Q: The target is a tautomerase/MIF superfamily protein from Mesangiospermae: MPCLNLSTNVNLDGVDTSSILSEASSTVAKIIGKPENYVMIVLKGSVPMSFGGTEDPAAYGELVSIGGLNADVNKKLSAAVSAILETKLSVPKSRFFLKFYDTKDHQSQEYAQCLHALHQHY

The starting nanobody, numbered sequentially along its chain, is: DVQLVESGGGVVQPGGSLRLSCVASGYTFDIYAIGWYRQAPGKEREKVAHIDYEGDTNYADSAKGRFTISRDESKNTVYLQMNSLRPEDTAAYYCRALLRRSLRFYWGQGTLVTVSS

Predicted structure:
């Protein structure tokens, strides 16, 4: 079950967040190769955030998936998600970090909101 | 705490050119990025191009090779040069700024571009 959790310091008031969520959801599903029904996107704005000693526009994300992540997929996801944030929120690609967790490669059930569905199946 | 005023829209035939202007006033040194967005009737507003405070530009795929964003800091003006216009470029064009201090977006009122065929 893919879950993308995005945080940005950009204020999202007046932003068409539905467009961001929709584009991110379909993009994640397509690149990972999983049904969009199982994709969760979380978007948080106005999160206090710095990078390189400045509070200029930035973003941080975590993508958790039950399988389907590898070096090639992660590269495509980083490119696609950074492009959405740059297009919609003017966050430079150089000020965005995306961390990947593939739960099939980890035997511990690390706590995350996206991992909730894994626990439901045990 | 910025104001954005667009101009330069109008009616043009396919293959023609227009130059849009966005004049910024107020706290203009606080602008992190400024750009152009467009909205055709019945469609979602979409990015066309933006330019940041360092002069780095970013274009939507639909604009690459045809449109050029630029700025004149002495006039606090951002331009969109639109060449090889097509009927699908018909839309209201809006200027948007992202301010560094507030991290908020501010919009202009828009200027209408019609490409008639």
């Amino acid at each position: 079950m893919p879950c993308l959790n995005l945080s940005t310091n950009v204020n999202l008031d007046g932003v068409d967040t539905s467009s961001i969520l929709s584009e991110a959801s379909s993009t994640v599903a397509k690149i990972i190769g999983k049904p969009e029904n199982y994709v969760m996107i979380v978007l948080k704005g106005s999160v206090p955030m710095s990078f390189g000693g400045t509070e200029d526009p930035a973003a941080y994300g975590e993508l958790v998936s039950i399988g389907g992540l590898n070096a090639d997929v992660n590269k495509k996801l980083s490119a696609a998600v950074s492009a959405i944030l740059e297009t919609k929120l003017s966050v430079p690609k150089s000020r965005f970090f995306l961390k990947f967790y593939d739960t099939k490669d980890h035997q511990s059930q690390e706590y995350a909101q996206c991992l909730h569905a894994l626990h439901q199946h045990y | 705490d910025v104001q954005l005023v667009e101009s330069g829209g109008g009616v043009v035939q396919p293959g023609g050119s227009l130059r849009l202007s966005c004049v910024a006033s107020g706290y203009t040194f606080d602008i992190y990025a400024i750009g152009w967005y467009r909205q055709a009737p019945g469609k979602e507003r979409e990015k066309v191009a933006h330019i940041d405070y360092e002069g780095d530009t970013n274009y939507a795929d639909s604009a690459k090779g045809r449109f050029t964003i630029s700025r004149d800091e002495s006039k606090n003006t951002v331009y969109l040069q639109m060449n090889s216009l097509r009927p699908e470029d018909t839309a209201a064009y809006y200027c948007r700024a992202l301010l560094r201090r507030s991290l908020r977006f501010y919009w202009g009122q828009g200027t209408l571009v019609t490409v008639s065929s």

A: All structures and outcomes here are computational predictions, and none is confirmed by experiment.

Q: What do Arg100His and Arg104Ile do together in the nanobody's CDR3? Arg100 forms a salt bridge with target Asp56, while Arg104 forms one with Asp13 and lies against Asn11.

A: This mutant is predicted to bind far worse, with no reliable pose. Removing positive charges that face aspartates is a plausible cause, but the edits' effects cannot be separated.

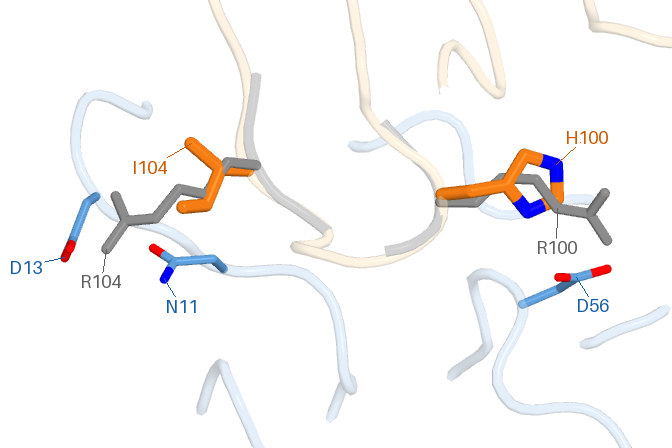
Arg100His and Arg104Ile near target Asn11, Asp13 and Asp56, with old side chains gray, new ones orange and target residues blue. Dashes in these pictures mark polar contacts in a single prediction; the description keeps to bonds found in a majority of the models.

Q: And Leu103Ile? This CDR3 leucine rests on target Asn9 and Pro57, and its backbone hydrogen-bonds to that of Asn11.

A: Predicted binding is much weaker, and no dependable pose emerges. Isoleucine branches right beside the backbone, which may disturb the pairing with Asn11.

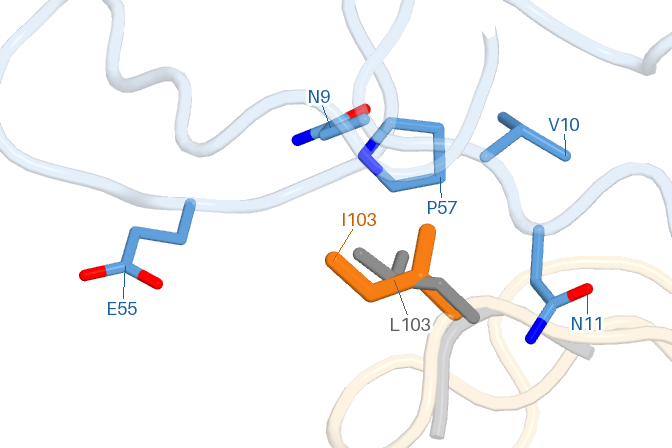
Leu103Ile near target Asn9, Asn11 and Pro57.

Q: What about Arg104Asp, replacing the arginine that meets target Asn11 and Asp13?

A: It is predicted to be strongly deleterious. The aspartate touches and hydrogen-bonds to Asn11, but the salt bridge is gone, and its negative charge probably repels Asp13.

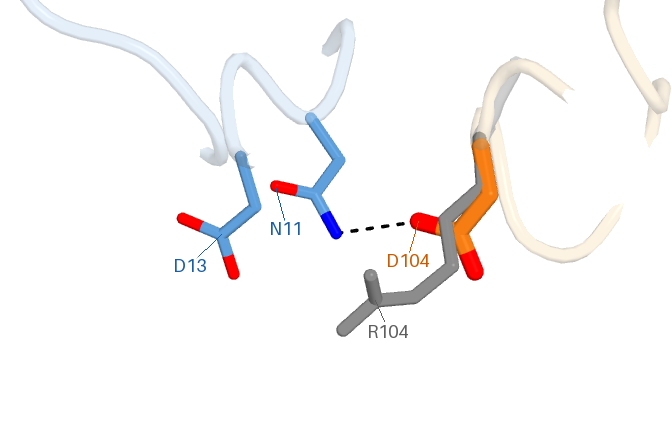
Arg104Asp beside target Asn11 and Asp13.

Q: How does Leu103Lys fare, at the leucine lying on target Asn9 and Pro57?

A: It is predicted to boost binding, making this the best design so far. Lysine keeps the backbone bond to Asn11, lies along Asn9, Val10 and Glu55, and hydrogen-bonds to Glu55's backbone. Binder Arg100 also settles against Asp56. A flexible chain with a positive tip seems to suit this acidic loop.

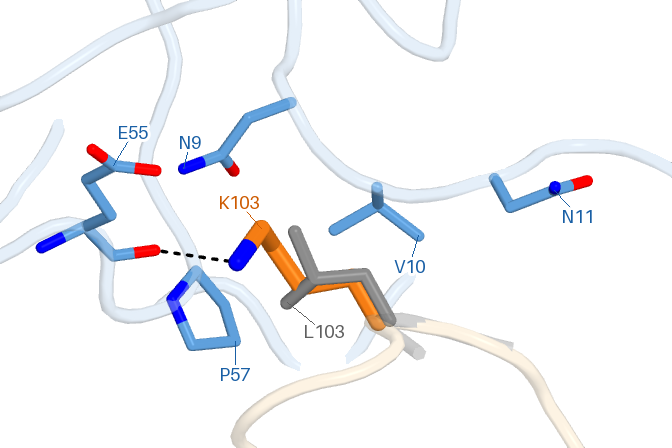
Leu103Lys among target Asn9, Val10, Asn11, Glu55 and Pro57.

Q: With Lys103 in place, what does Tyr32Leu do? This CDR1 tyrosine covers target Asp56, Pro57 and Pro92.

A: The mutant is predicted to bind much worse. Leucine reaches only Pro57, and new contacts from binder Lys47 and Leu98 do not compensate. Aromatic rings stack well on prolines, and leucine probably cannot span this patch.

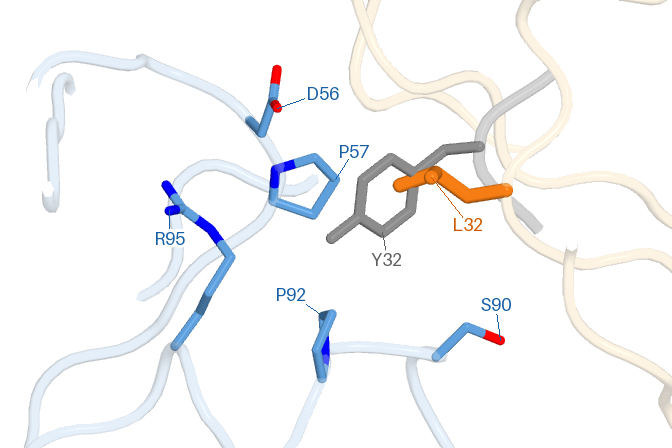
Tyr32Leu near target Asp56, Pro57 and Pro92.

Q: And Ala33Gln, where the CDR1 alanine only grazes target Ser90?

A: That edit is predicted to be neutral and is not kept. Glutamine presses against Ser90 and hydrogen-bonds to it, while binder Asn58 loses its packing on Glu86. The new bond may only repay the cost of immobilizing a flexible polar side chain and stripping its water.

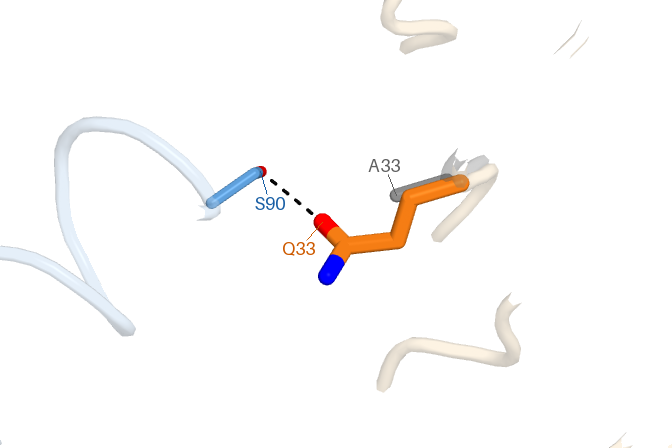
Ala33Gln beside target Ser90.

Q: Arg96 in CDR3 hydrogen-bonds to target Ser90 and the backbone of Lys88. What happens with Arg96Leu?

A: Predicted binding drops sharply. Leucine makes no lasting contact with the target, probably because it lacks both arginine's reach and its hydrogen-bond donors.

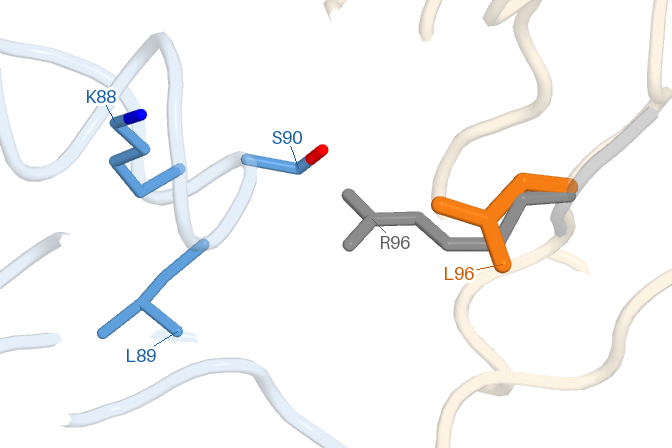
Arg96Leu near target Lys88, Leu89 and Ser90.

Q: What about Arg100Tyr with Lys103Val? Arg100 pairs with target Asp56, and Lys103 contacts Asn9, Val10, Asn11 and Glu55.

A: Together they are predicted to diminish binding greatly, leaving no trustworthy pose. Both positive charges near the acidic loop disappear, and valine branches as isoleucine does. Either edit could be responsible.

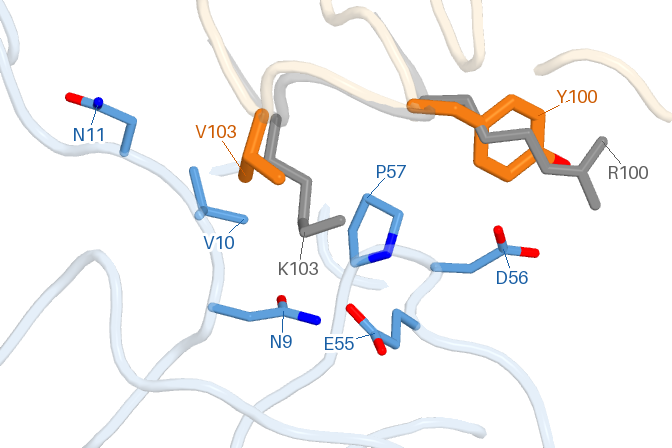
Arg100Tyr and Lys103Val laid onto the earlier design's pose, near target Asn9, Asn11, Glu55 and Asp56.

Q: And Leu98His with Phe105Pro, both in CDR3? Leu98 touches target Pro57, and Phe105 sits against Val10, Val15 and Leu89.

A: The pair is predicted to be highly deleterious, and the binder has no convincing placement. Histidine adds polarity at a nonpolar contact, while proline removes the aromatic ring and constrains the backbone. Their shares of the loss are unknown.

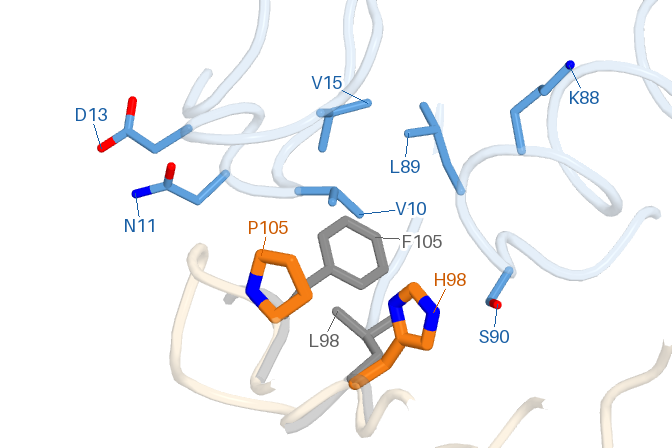
Leu98His and Phe105Pro laid onto the earlier design's pose, near target Val10, Val15 and Leu89.

Q: What does Ala33Val do at the alanine that skims target Ser90?

A: This mutant is predicted to bind better and becomes the best design so far. Valine fits against Ser90. Elsewhere, binder Lys103 gains contact with Asp56, Glu44 sits less close to the like-charged Asp16, and Asn58 loosens from Glu86. Those shifts also accompany glutamine, so the advantage likely comes from valine filling the gap compactly.

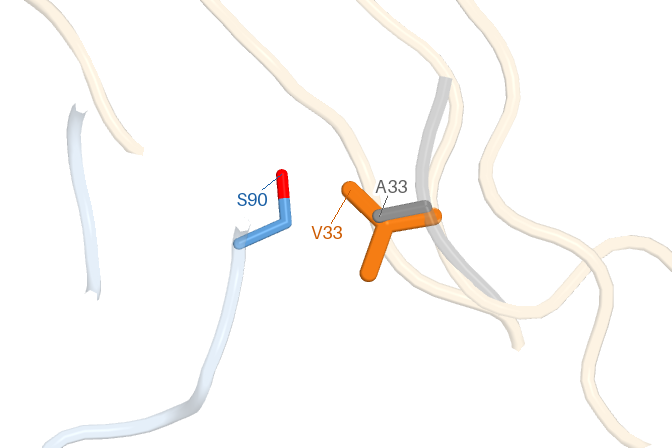
Ala33Val beside target Ser90.

Q: Carrying Val33 forward, how do Tyr32His and Phe105Met fare? The tyrosine spans target Asp56, Pro57 and Pro92, and the phenylalanine meets Val10, Val15 and Leu89.

A: Predicted binding is far weaker. Histidine loses Pro92, and methionine retains only Leu89, although binder Tyr37 and Leu98 gain contacts. Both replacements seem to cover too little surface, but this mutant cannot apportion the loss.

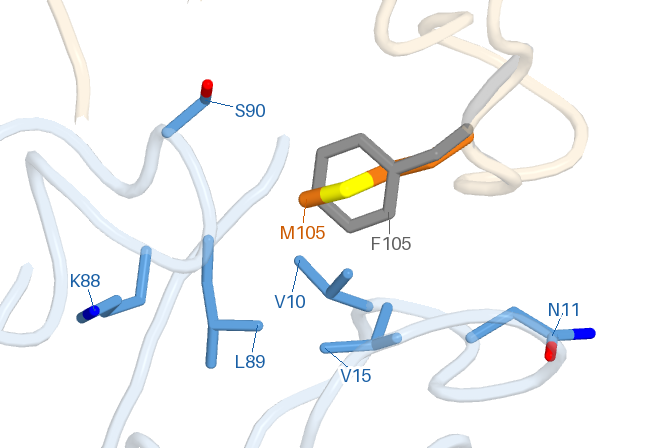
Phe105Met near target Val10, Val15 and Leu89.

Q: And Tyr32His alone, at that same tyrosine over target Asp56 and the prolines?

A: It too is predicted to bind far worse. Histidine touches only Pro57, and binder Lys103 slips off Asp56. This edit suffices for a large loss, so the separate cost of Phe105Met stays unknown. Given the leucine result, the site appears to need a large ring.

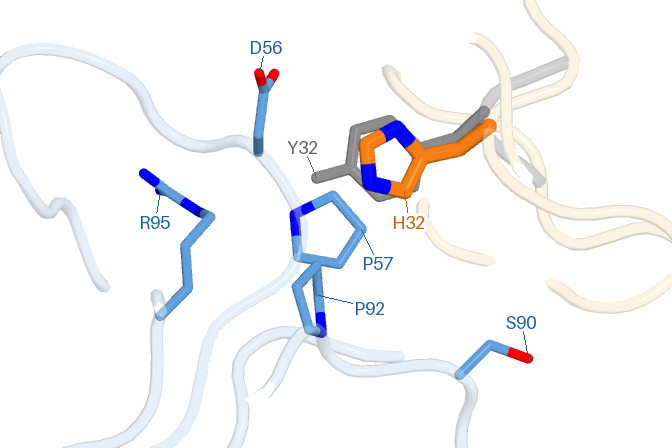
Tyr32His near target Asp56, Pro57 and Pro92.

Q: What about Asn58Ser with Arg104Asn? Asn58 in CDR2 now only brushes target Glu86, while Arg104 touches Asn11 and pairs with Asp13.

A: The combination is predicted to be beneficial and is now the best design so far. Ser58 hydrogen-bonds to Glu86, Asn104 does so to Asn11, and binder Leu98 gains contact with Val10 and Ser90. Neither edit can be credited alone. Still, the Asp13 salt bridge is dispensable here, suggesting that Arg104Asp suffers mainly from its negative charge.

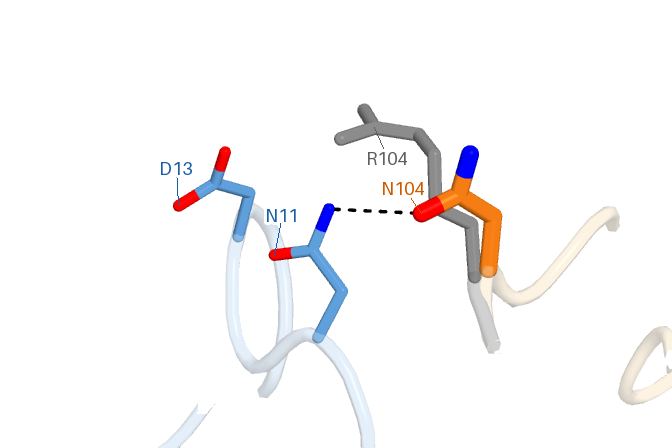
Arg104Asn beside target Asn11 and Asp13.

Q: With both edits kept, what does Leu99Gly do? This CDR3 leucine has no consistent contact with the target.

A: Predicted binding is essentially unchanged, so Leu99 stays. Glycine just skims target Pro57, and binder Lys103 gains contact with that proline. The leucine side chain seems to contribute little to the interface.

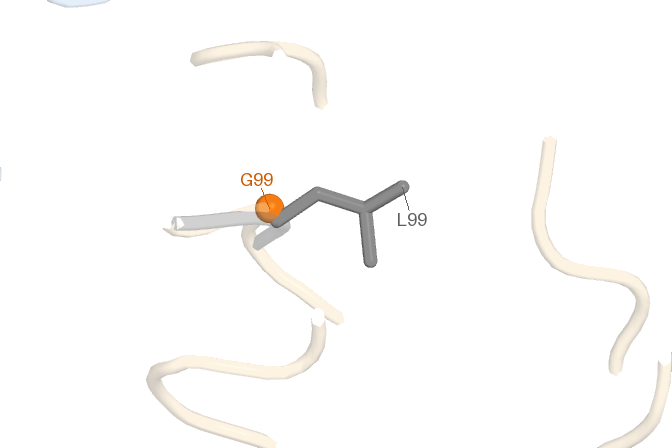
Leu99Gly, with no target residue close enough to be drawn.

Q: And Arg100His by itself, where arginine lies against target Asp56 and forms a salt bridge?

A: It is predicted to diminish binding substantially. Histidine still touches Asp56 and hydrogen-bonds to it, but is mostly uncharged at neutral pH. The charge pairing is probably what matters.

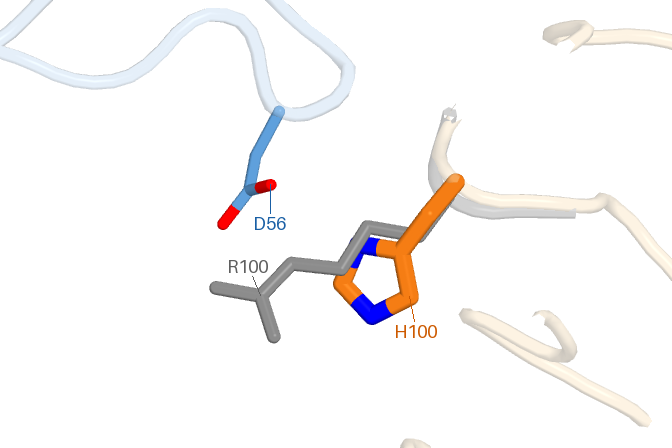
Arg100His beside target Asp56.

Q: How about Asp30Ser with Lys103Leu? Asp30 in CDR1 makes no stable target contact. Lys103 lies along target Asn9, Val10 and Asp56 and bonds to the backbones of Asn11 and Glu55.

A: This mutant is predicted to bind much worse. Ser30 also stays clear of the target. Leucine keeps Asn9, Val10 and Asn11 and touches Pro57, but loses Glu55 and Asp56. Binder Val33 and Leu98 also leave Ser90, and His50 leaves Glu86. Losing lysine is the likelier cause, given its earlier advantage over leucine, though Asp30Ser may contribute.

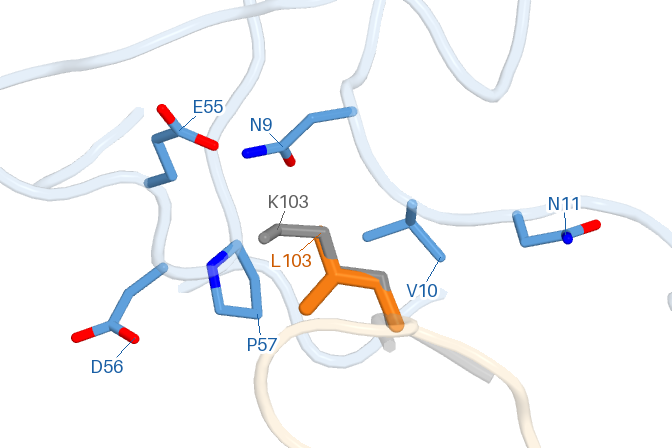
Lys103Leu among target Asn9, Val10, Asn11, Glu55, Asp56 and Pro57.

Q: What does Lys103Glu do to that same lysine, beside target Glu55 and Asp56?

A: The charge reversal is predicted to be severely deleterious, with no credible pose. Glutamate probably repels both acidic residues, and its side chain cannot donate lysine's hydrogen bond to the Glu55 backbone.

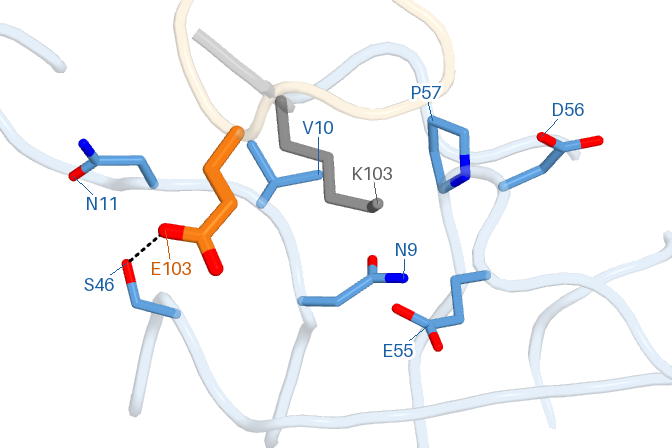
Lys103Glu near target Asn9, Asn11, Glu55 and Asp56.

Q: Which design is best overall?

A: The one carrying Ala33Val, Asn58Ser, Leu103Lys and Arg104Asn. It is predicted to bind far better than the starting nanobody, with a confidently modelled interface.

Its sequence is: DVQLVESGGGVVQPGGSLRLSCVASGYTFDIYVIGWYRQAPGKEREKVAHIDYEGDTSYADSAKGRFTISRDESKNTVYLQMNSLRPEDTAAYYCRALLRRSKNFYWGQGTLVTVSS

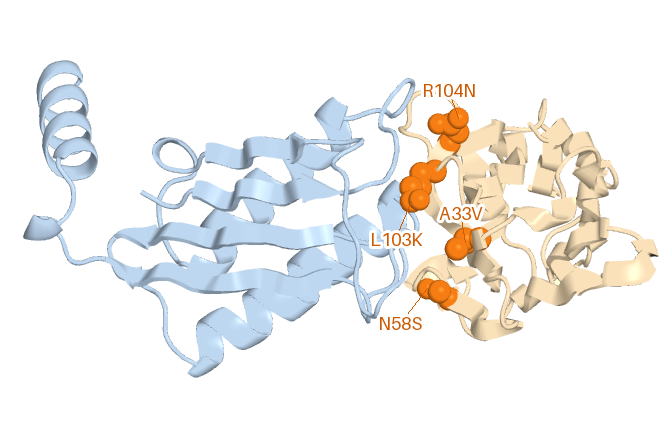
The final complex, with the target pale blue, the binder pale orange and side chains that differ from the start as orange spheres.

Q: What does this target want from a binder?

A: The predictions favor positive charge facing the target's Glu55 and Asp56, supplied by binder Arg100 and Lys103, whose backbone also pairs with target Asn11. They favor a large aromatic, Tyr32, across the target's Pro57 and Pro92, and a long hydrogen-bond donor, Arg96, reaching its Lys88 backbone and Ser90. Compact Val33 suits the gap beside target Ser90.

Neutral polar Ser58 and Asn104, bonding to target Glu86 and Asn11, are favored as a pair. Binder Leu98 and Phe105 cover nonpolar surface around the target's Val10, Val15, Pro57 and Leu89, though neither is changed alone. Binder position 99 tolerates glycine.

In the binder, the predictions argue against acidic residues at 103 or 104, branching next to the backbone at 103, smaller side chains at 32, and giving up the arginines at 96 or 100.